Reshaping a nanobody against a DUF192 protein

The target is a bacterial DUF192 domain-containing protein.

Target sequence: MITRKSYFYLLVITSYISIIYSSSSLSNNPNSLSELKNWGKGVVTVQTTKTENAKFRVVIAKSNKERRQGLMHIESMKDNEGMIFIFNPPRKVSMWMRNTPMTLDMIFINKDGEIITIENSATPYSTKGIPSNGSIKWVLEINGGLSERLNIKAGDSVKLSTIEALAEE

Starting nanobody, numbered sequentially along the chain: EVQLVESGGGLVQAGGSLRLFCAASGFTLGNAIMAWLRQAPGKRREWVALILTPDDTDYADSVKDRFTISRDNAKNTVSLQMNSLKPEDTAIYFCARLEYDDGALWGQGTQVTVSS

The two are predicted to dock like this:
């Protein structure tokens, strides 16, 4: 049933589908952190010792839509950048690397601002669920391997300062 | 006593420049997270600029490439260089230190008025 004309239409449909997905990725799916316009911004501080801390400029994933998007399609970010996911009320969650080209560390933070679990260097594109292993209010996602390099550990205290909350005071 | 004091505000014609200063007393700025915000008449307060470290800065889209935040630890100040000013930049400008206790430390603000 497939003729030369039918093969041409199948090739065009396949290329059109690929172009549509690529165009959607290029036009509707941001590939850098700066393209997440109108998302909340803030700073995360992780207290790694009594006198040392690590600071990250973060984009805030607060709504269901933002949390589902996460860092999908984002190709890179700086070592002082990240994304913080907010869960209100606090609950058990499962994270994944679907459509996520970067290697990420996932830092799970409980209602008291304490790190309970760190997933080091989550595998790009993996759809395997990564459980929080407890009720959490935040997940911090940063460049993979960075938590080890900066000595970020379970038990460390985390603060979040949002620019929007500052503006509303 | 710990405080932030803004200065350098005033009246300037559109297209002009101003430099705002934020002096800290009672603590050393060091690597403190500092921000500039502004509030125009009848408007909500909005974020303008952020500095985490001497070289790590971010800006609201409306001021990007016109405003520059910088830190001078020798003088214990943060400044905001404002170029190519527009009437819509008219506002009270506030300096703030984020992560001060359970919130932020605020200055009293300095008025900037840009005439057309």
């Amino acid at each position: 049933m497939i003729t030369r004309k039918s093969y041409f239409y199948l090739l065009v449909i396949t290329s059109y589908i690929s172009i549509i997905y690529s165009s959607s990725s290029l036009s509707n799916n941001p590939n850098s952190l700066s393209e997440l316009k109108n998302w909340g911004k803030g700073v995360v501080t992780v207290q790694t010792t009594k006198t040392e801390n690590a600071k990250f400029r973060v984009v805030i994933a607060k709504s269901n839509k933002e949390r589902r998007q996460g860092l999908m399609h984002i190709e890179s970010m700086k070592d002082n950048e990240g994304m913080i996911f907010i869960f209100n009320p606090p609950r058990k969650v499962s994270m994944w690397m679907r459509n996520t080209p970067m290697t990420l560390d996932m830092i799970f933070i409980n209602k008291d601002g304490e790190i309970i679990t760190i997933e080091n260097s989550a595998t790009p594109y993996s759809t395997k669920g990564i459980p929080s292993n407890g009720s959490i209010k935040w997940v911090l996602e940063i460049n993979g391997g960075l938590s080890e390099r900066l000595n970020i550990k379970a038990g460390d205290s985390v603060k979040l300062s949002t620019i929007e909350a500052l503006a509303e005071e | 006593e710990v405080q932030l004091v803004e200065s350098g505000g005033g009246l300037v014609q559109a297209g002009g420049s101003l430099r705002l200063f934020c002096a800290a007393s009672g603590f050393t700025l060091g690597n403190a997270i500092m921000a500039w915000l502004r509030q125009a008449p009848g408007k909500r307060r909005e974020w303008v600029a952020l500095i985490l470290t001497p070289d790590d800065t971010d800006y609201a889209d409306s001021v990007k490439d016109r405003f520059t935040i910088s830190r001078d630890n020798a003088k214990n100040t943060v400044s905001l260089q404002m170029n190519s000013l527009k009437p819509e930049d008219t506002a009270i400008y506030f300096c703030a230190r984020l992560e001060y206790d359970d919130g932020a430390l605020w200055g009293q603000g300095t008025q900037v008025t840009v005439s057309s």

All structures and binding changes here are computational predictions, and none has been confirmed by measurement.

Q: The binder's Ile33, in CDR1, rests against the target's Val43 and Lys55. Is I33S predicted to be favourable for binding?

A: No, unfavourable, and the variant cannot be placed reliably on the target. Small, polar serine probably leaves Val43 without a hydrophobic partner.

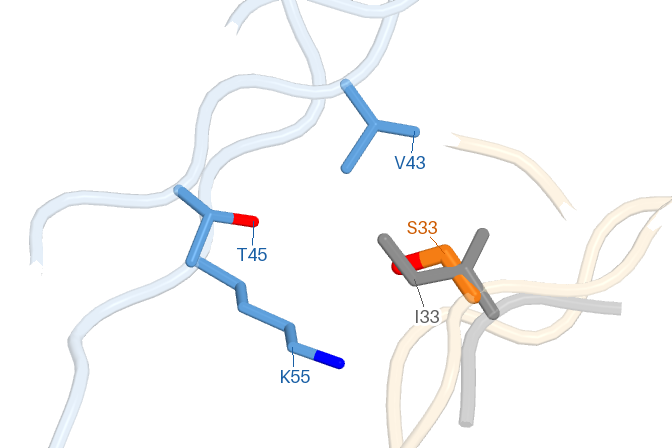
I33S beside the target's Val43, Thr45 and Lys55, with the old side chain gray, the new one orange and the target blue. Here and below, any dashes link polar atoms that lie close in one sampled model; the text follows the consensus of the predictions, so the two can differ.

Q: The binder's Leu50 in CDR2 touches the target's Arg57. In CDR3, Ala96 has no steady contact and Leu98 meets the target's Ser161 and Leu166. Are L50S, A96M and L98P together expected to increase affinity?

A: No, a decrease is expected, and the binding mode becomes uncertain. Losing two leucines could cost packing, and proline constrains the backbone, but no single cause can be isolated.

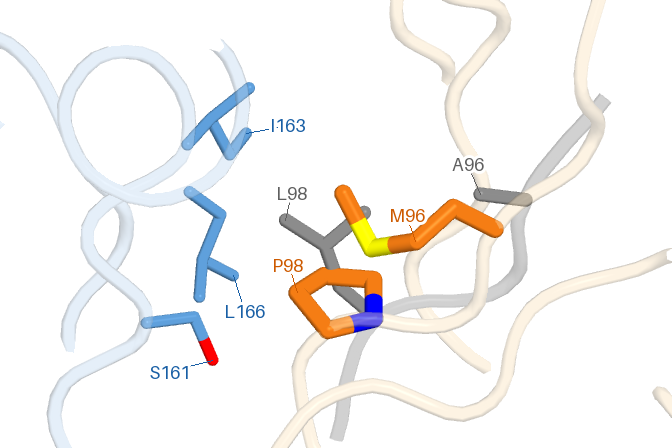
L98P and A96M near the target's Ser161, Ile163 and Leu166.

Q: The binder's Ala104, in CDR3, only grazes the target's Leu166. After A104S, does predicted binding go down?

A: Yes, it goes down, with no dependable model of the complex. So faint a contact does little to explain this.

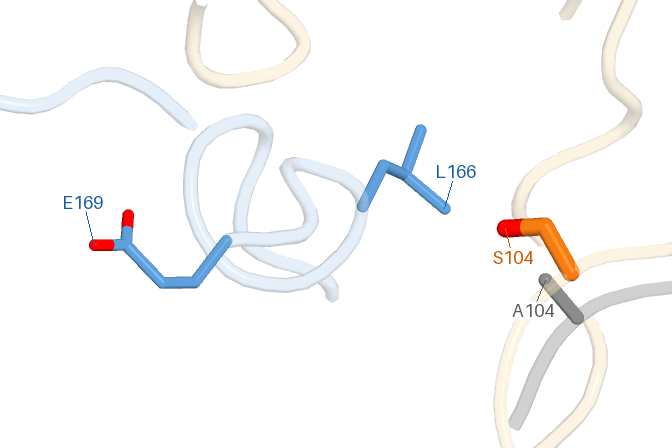
A104S near the target's Leu166 and Glu169.

Q: Back at the binder's Ile33, against the target's Val43 and Lys55, is I33M predicted to be favourable?

A: No, unfavourable, and the docking is again unclear. Methionine is hydrophobic too, so isoleucine's compact, branched shape seems to matter.

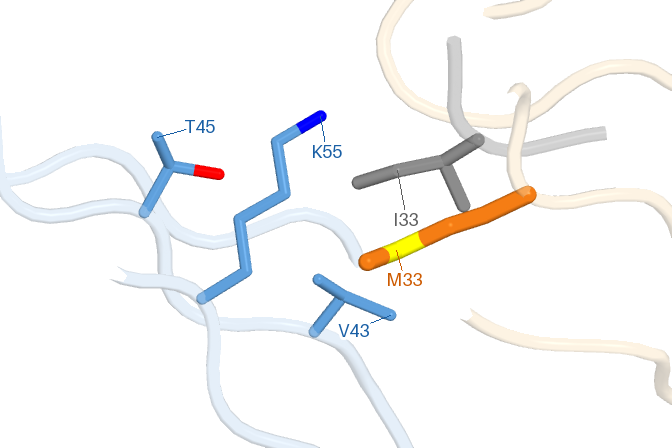
I33M beside the target's Val43, Thr45 and Lys55.

Q: The binder's Leu52, in CDR2, lies against the target's Val43 and Arg57. Is L52W expected to increase affinity?

A: No, little change is expected, so the starting design remains the current lead. Tryptophan keeps both contacts and adds the target's Gly42. The binder's Asp56 gains a salt bridge to the target's Lys78 but loses its hydrogen bond to Asn80, and the binder's Ile33 and Leu50 give up some packing. The gains and losses may cancel.

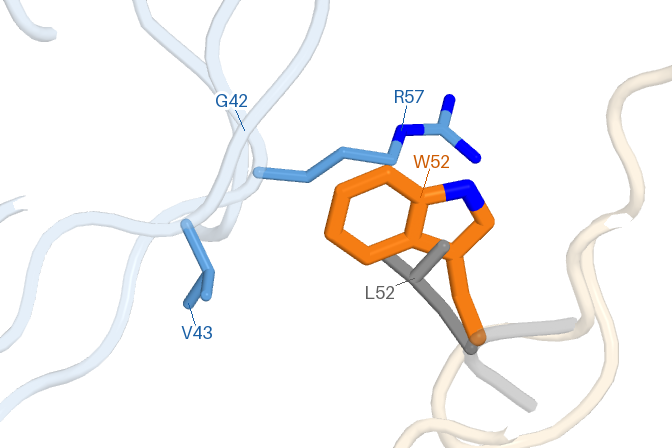
L52W with the target's Gly42, Val43 and Arg57.

Q: The binder's Leu98 sits against the target's Ser161 and Leu166. After L98S alone, does predicted binding go down?

A: Yes, it goes down, and no clear binding mode emerges. Serine is probably too short and polar to cover this patch.

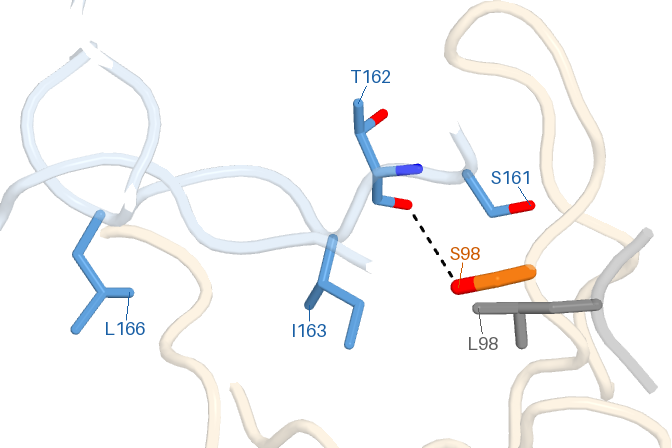
L98S near the target's Ser161, Thr162, Ile163 and Leu166.

Q: The binder's Asp102, in CDR3, makes no lasting contact with the target. Is D102N predicted to be favourable?

A: Yes, favourable, and this becomes the current lead. Asn102 hydrogen bonds to the target's Thr162 and touches Ala165. The binder also gains backbone hydrogen bonds from Asn31 to the target's Lys55 and from Glu99 to Ser161, while losing bonds to the target's Thr45 and Glu169. A neutral amide can donate hydrogen bonds and is easier to bury than a carboxylate, which may let the loop settle against the target.

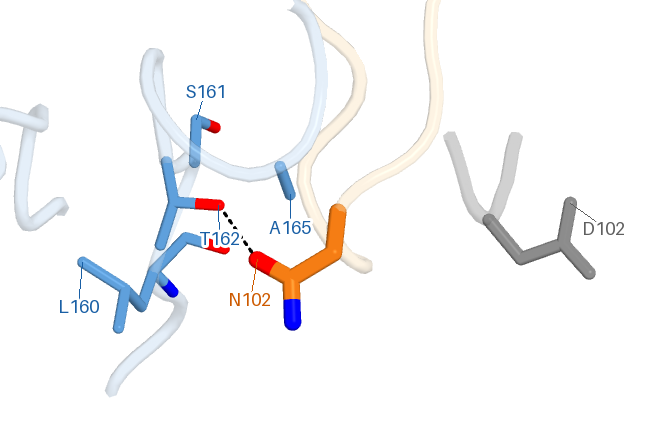
D102N with the target's Leu160, Ser161, Thr162 and Ala165.

Q: In the current lead, the binder's Ile33 touches the target's Val43. Is I33W expected to increase affinity?

A: No, a large decrease is expected, and the complex cannot be modelled with confidence. The ring is probably too bulky for a spot that seems to fit isoleucine closely.

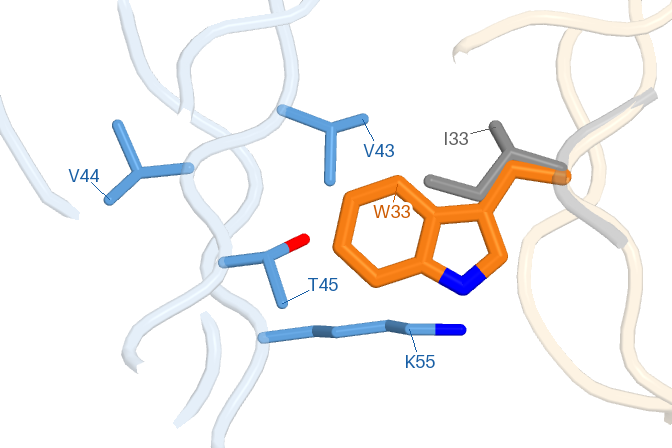
I33W beside the target's Val43, Val44, Thr45 and Lys55.

Q: The binder's Leu98 still contacts the target's Ser161 and Leu166. After L98Y, does predicted binding go down?

A: Yes, it falls sharply, leaving the binder's placement uncertain. With serine also disfavoured, the site appears to prefer a medium-sized aliphatic side chain.

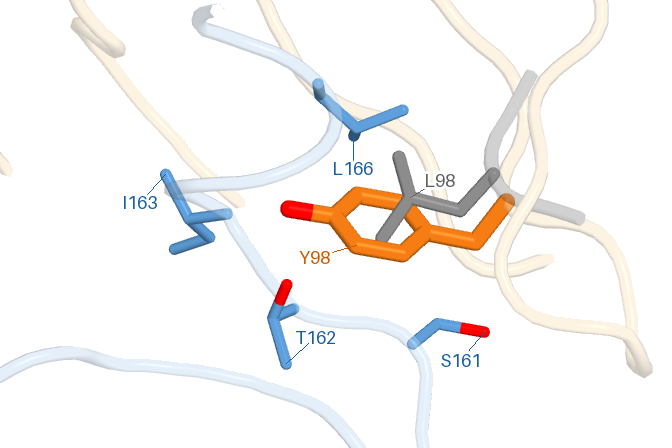
L98Y near the target's Ser161, Thr162, Ile163 and Leu166.

Q: The binder's Leu52 now touches the target's Val43, Lys55 and Arg57. Is L52V predicted to be favourable?

A: Yes, favourable, and it joins D102N in the current lead. Valine keeps the same partners, so the contacts do not explain the gain. The position accommodates even tryptophan, but a shorter, stiffer side chain may provide the packing at less cost in flexibility.

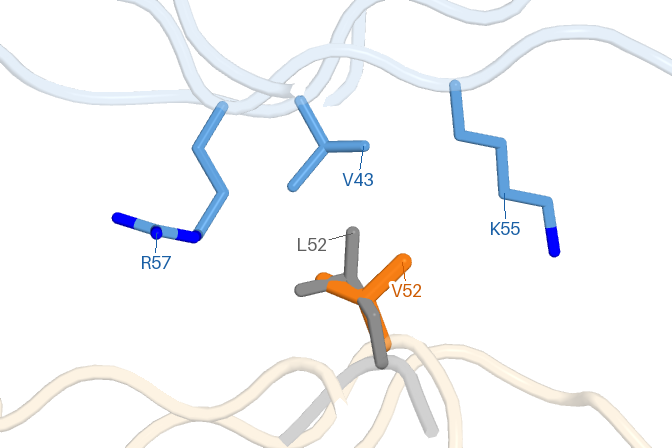
L52V with the target's Val43, Lys55 and Arg57.

Q: The binder's Tyr100, in CDR3, lies against the target's Lys159. Is Y100N expected to increase affinity?

A: No, a decrease is expected. Asparagine still reaches the target's Lys159, but probably covers its long side chain less well than an aromatic ring does. The binder's Leu50 also loses touch with the target's Val43.

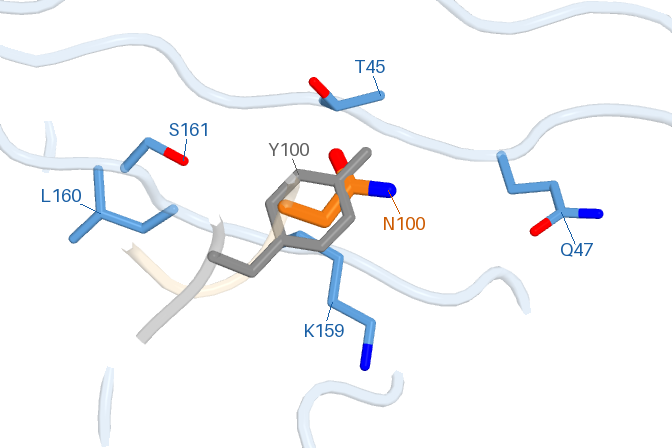
Y100N near the target's Thr45, Gln47 and Lys159.

Q: With Val52 in place, the binder's Leu98 still meets the target's Ser161 and Leu166. After L98Y on this background, does predicted binding go down?

A: Yes, by a lot. Tyrosine keeps both contacts, but the binder's Leu50 parts from the target's Arg57 and Ile163, and the binder's Asp101 loses its backbone hydrogen bond to the target's Leu160. The larger ring seems to fit only by disturbing its surroundings.

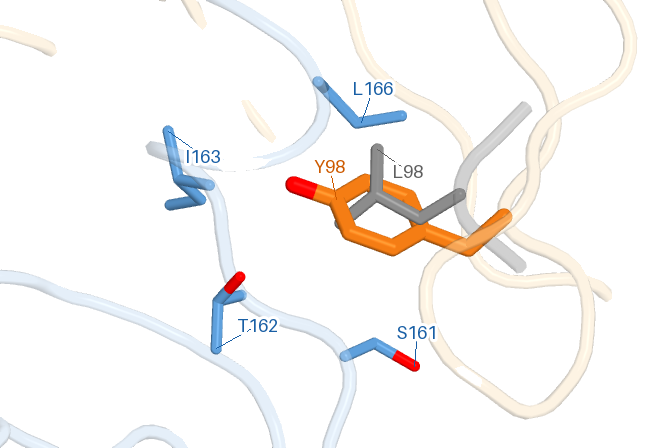
L98Y with the target's Ser161, Thr162, Ile163 and Leu166.

Q: The binder's Leu50 touches the target's Val43, Arg57 and Ile163, Asp101 pairs backbones with the target's Leu160, and Asn102 engages the target's Thr162 and Ala165. Are L50Q, D101R and N102R together predicted to be favourable?

A: No, strongly unfavourable, with no trustworthy docking. Lost hydrophobic packing and added positive charge near a lysine-rich surface are both plausible causes, and this trial cannot separate them.

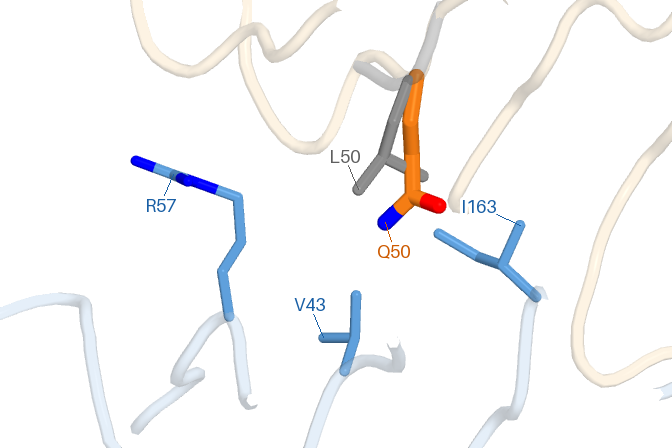
L50Q near the target's Val43, Arg57 and Ile163.

Q: Alongside Leu50's packing, the binder's Asp56 in CDR2 forms a salt bridge with the target's Arg57 and a hydrogen bond to Asn80, while the binder's Tyr100 touches the target's Lys159. Are L50R, D56N and Y100F together expected to increase affinity?

A: No, a large decrease is expected, and the binder shifts position. Arg50 bonds to the backbone of the target's Trp39, Asn56 only brushes the target's Ser34 and Lys41, and Phe100 moves to the target's Val43, Val44 and Lys55. The binder's Ile33 and Val52 both leave Val43. Trading an acid away and adding a base near the target's Arg57 may contribute, though none of the substitutions is tested alone.

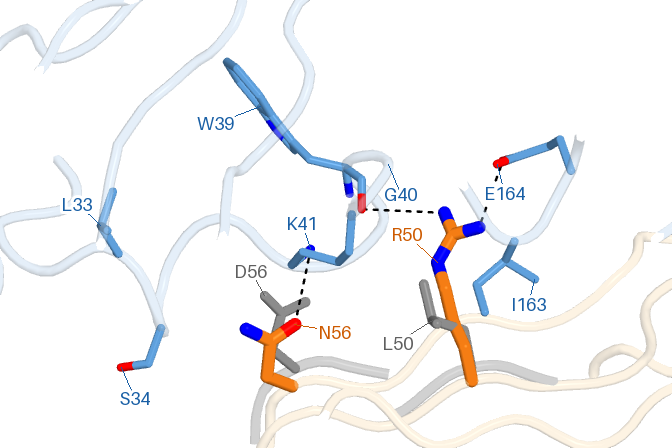
L50R and D56N near the target's Ser34, Trp39, Gly40, Lys41 and Ile163.

Q: The binder's Asn31 in CDR1 and Asp101 in CDR3 make backbone hydrogen bonds to the target's Lys55 and Leu160, respectively, while Thr53 in CDR2 has no steady contact. After N31G, T53G and D101G, does predicted binding go down?

A: No, it goes up instead, and all three enter the current lead. Gly31 keeps its bond, Gly53 stays out of contact, and Gly101 pairs with the backbones of both Leu160 and Thr162 on the target. Glycine's freedom may help CDR3 align with that strand, but the credit belongs to the set.

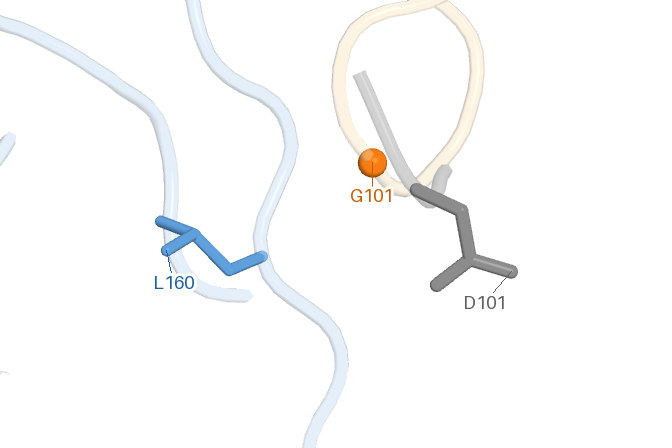
D101G beside the target's Leu160.

Q: The binder's Glu99, in CDR3, makes a backbone hydrogen bond to the target's Ser161. Is E99Y predicted to be favourable?

A: No, unfavourable. That bond survives, but the binder's Gly101 trades its pairing with the target's Leu160 and Thr162 for a bond to Ser161, and the binder's Asn102 loses its bond to Thr162. The ring may nudge the loop out of alignment.

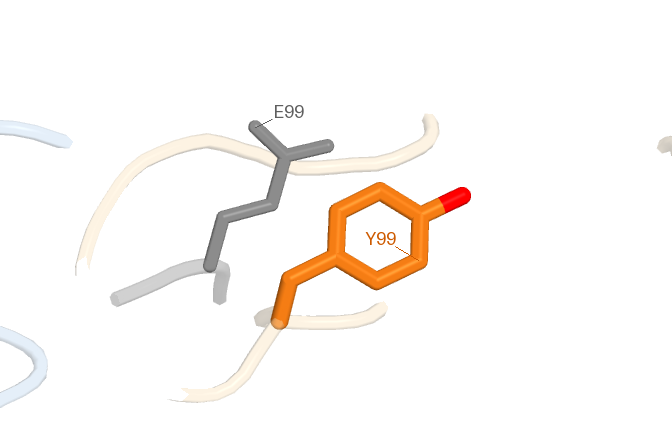
E99Y, with no target residue close enough to be drawn.

Q: The binder's Thr57, in CDR2, makes only glancing contact with the target's Arg57. Is T57D expected to increase affinity?

A: No, essentially no change is expected, and the current lead stands. Aspartate remains at the fringe of the target's Arg57, probably too poorly placed for a salt bridge. A distant one appears between the binder's Arg45 and the target's Glu169, without a net predicted benefit.

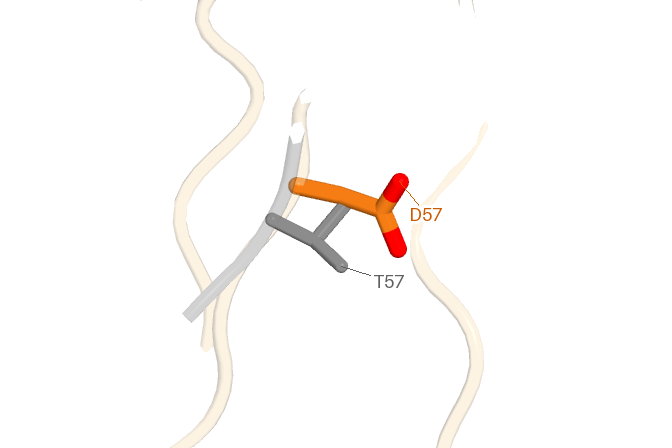
T57D, with no target residue close enough to be drawn.

The best design carries N31G, L52V, T53G, D101G and D102N. It is predicted to bind far better than the starting nanobody, with a confidently modelled interface.

Final sequence: EVQLVESGGGLVQAGGSLRLFCAASGFTLGGAIMAWLRQAPGKRREWVALIVGPDDTDYADSVKDRFTISRDNAKNTVSLQMNSLKPEDTAIYFCARLEYGNGALWGQGTQVTVSS

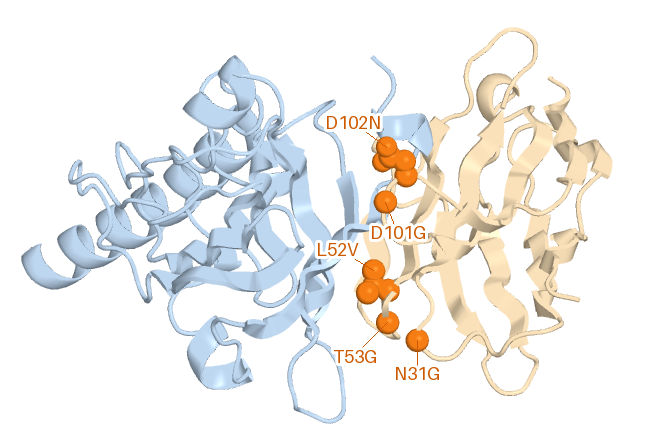
The final complex, with the target pale blue, the binder pale orange and the side chains that differ from the start as orange spheres.

For this target, the predictions favor compact hydrophobic side chains on the binder: Ile33 and Val52 against the target's Val43, Leu50 against Arg57 and Ile163, and Leu98 against Ser161. The binder's Trp47, never varied, covers the target's Lys41 and Ile163. Acids answer the nearby positive charges, with the binder's Asp56 and Asp58 bridging to the target's Arg57, Asp58 also to Lys41, and Asp61 to Lys37, although none is tested alone.

The predictions also favor a CDR3 that lies along the target's strand from Lys159 to Thr162, with an aromatic ring at binder position 100, backbone hydrogen bonds from Glu99 and Gly101, and a neutral amide at 102. They argue against shrinking or enlarging the binder's Ile33 or Leu98, putting tyrosine at 99 or serine at 104, and combinations that make position 50 polar while adding positive charge.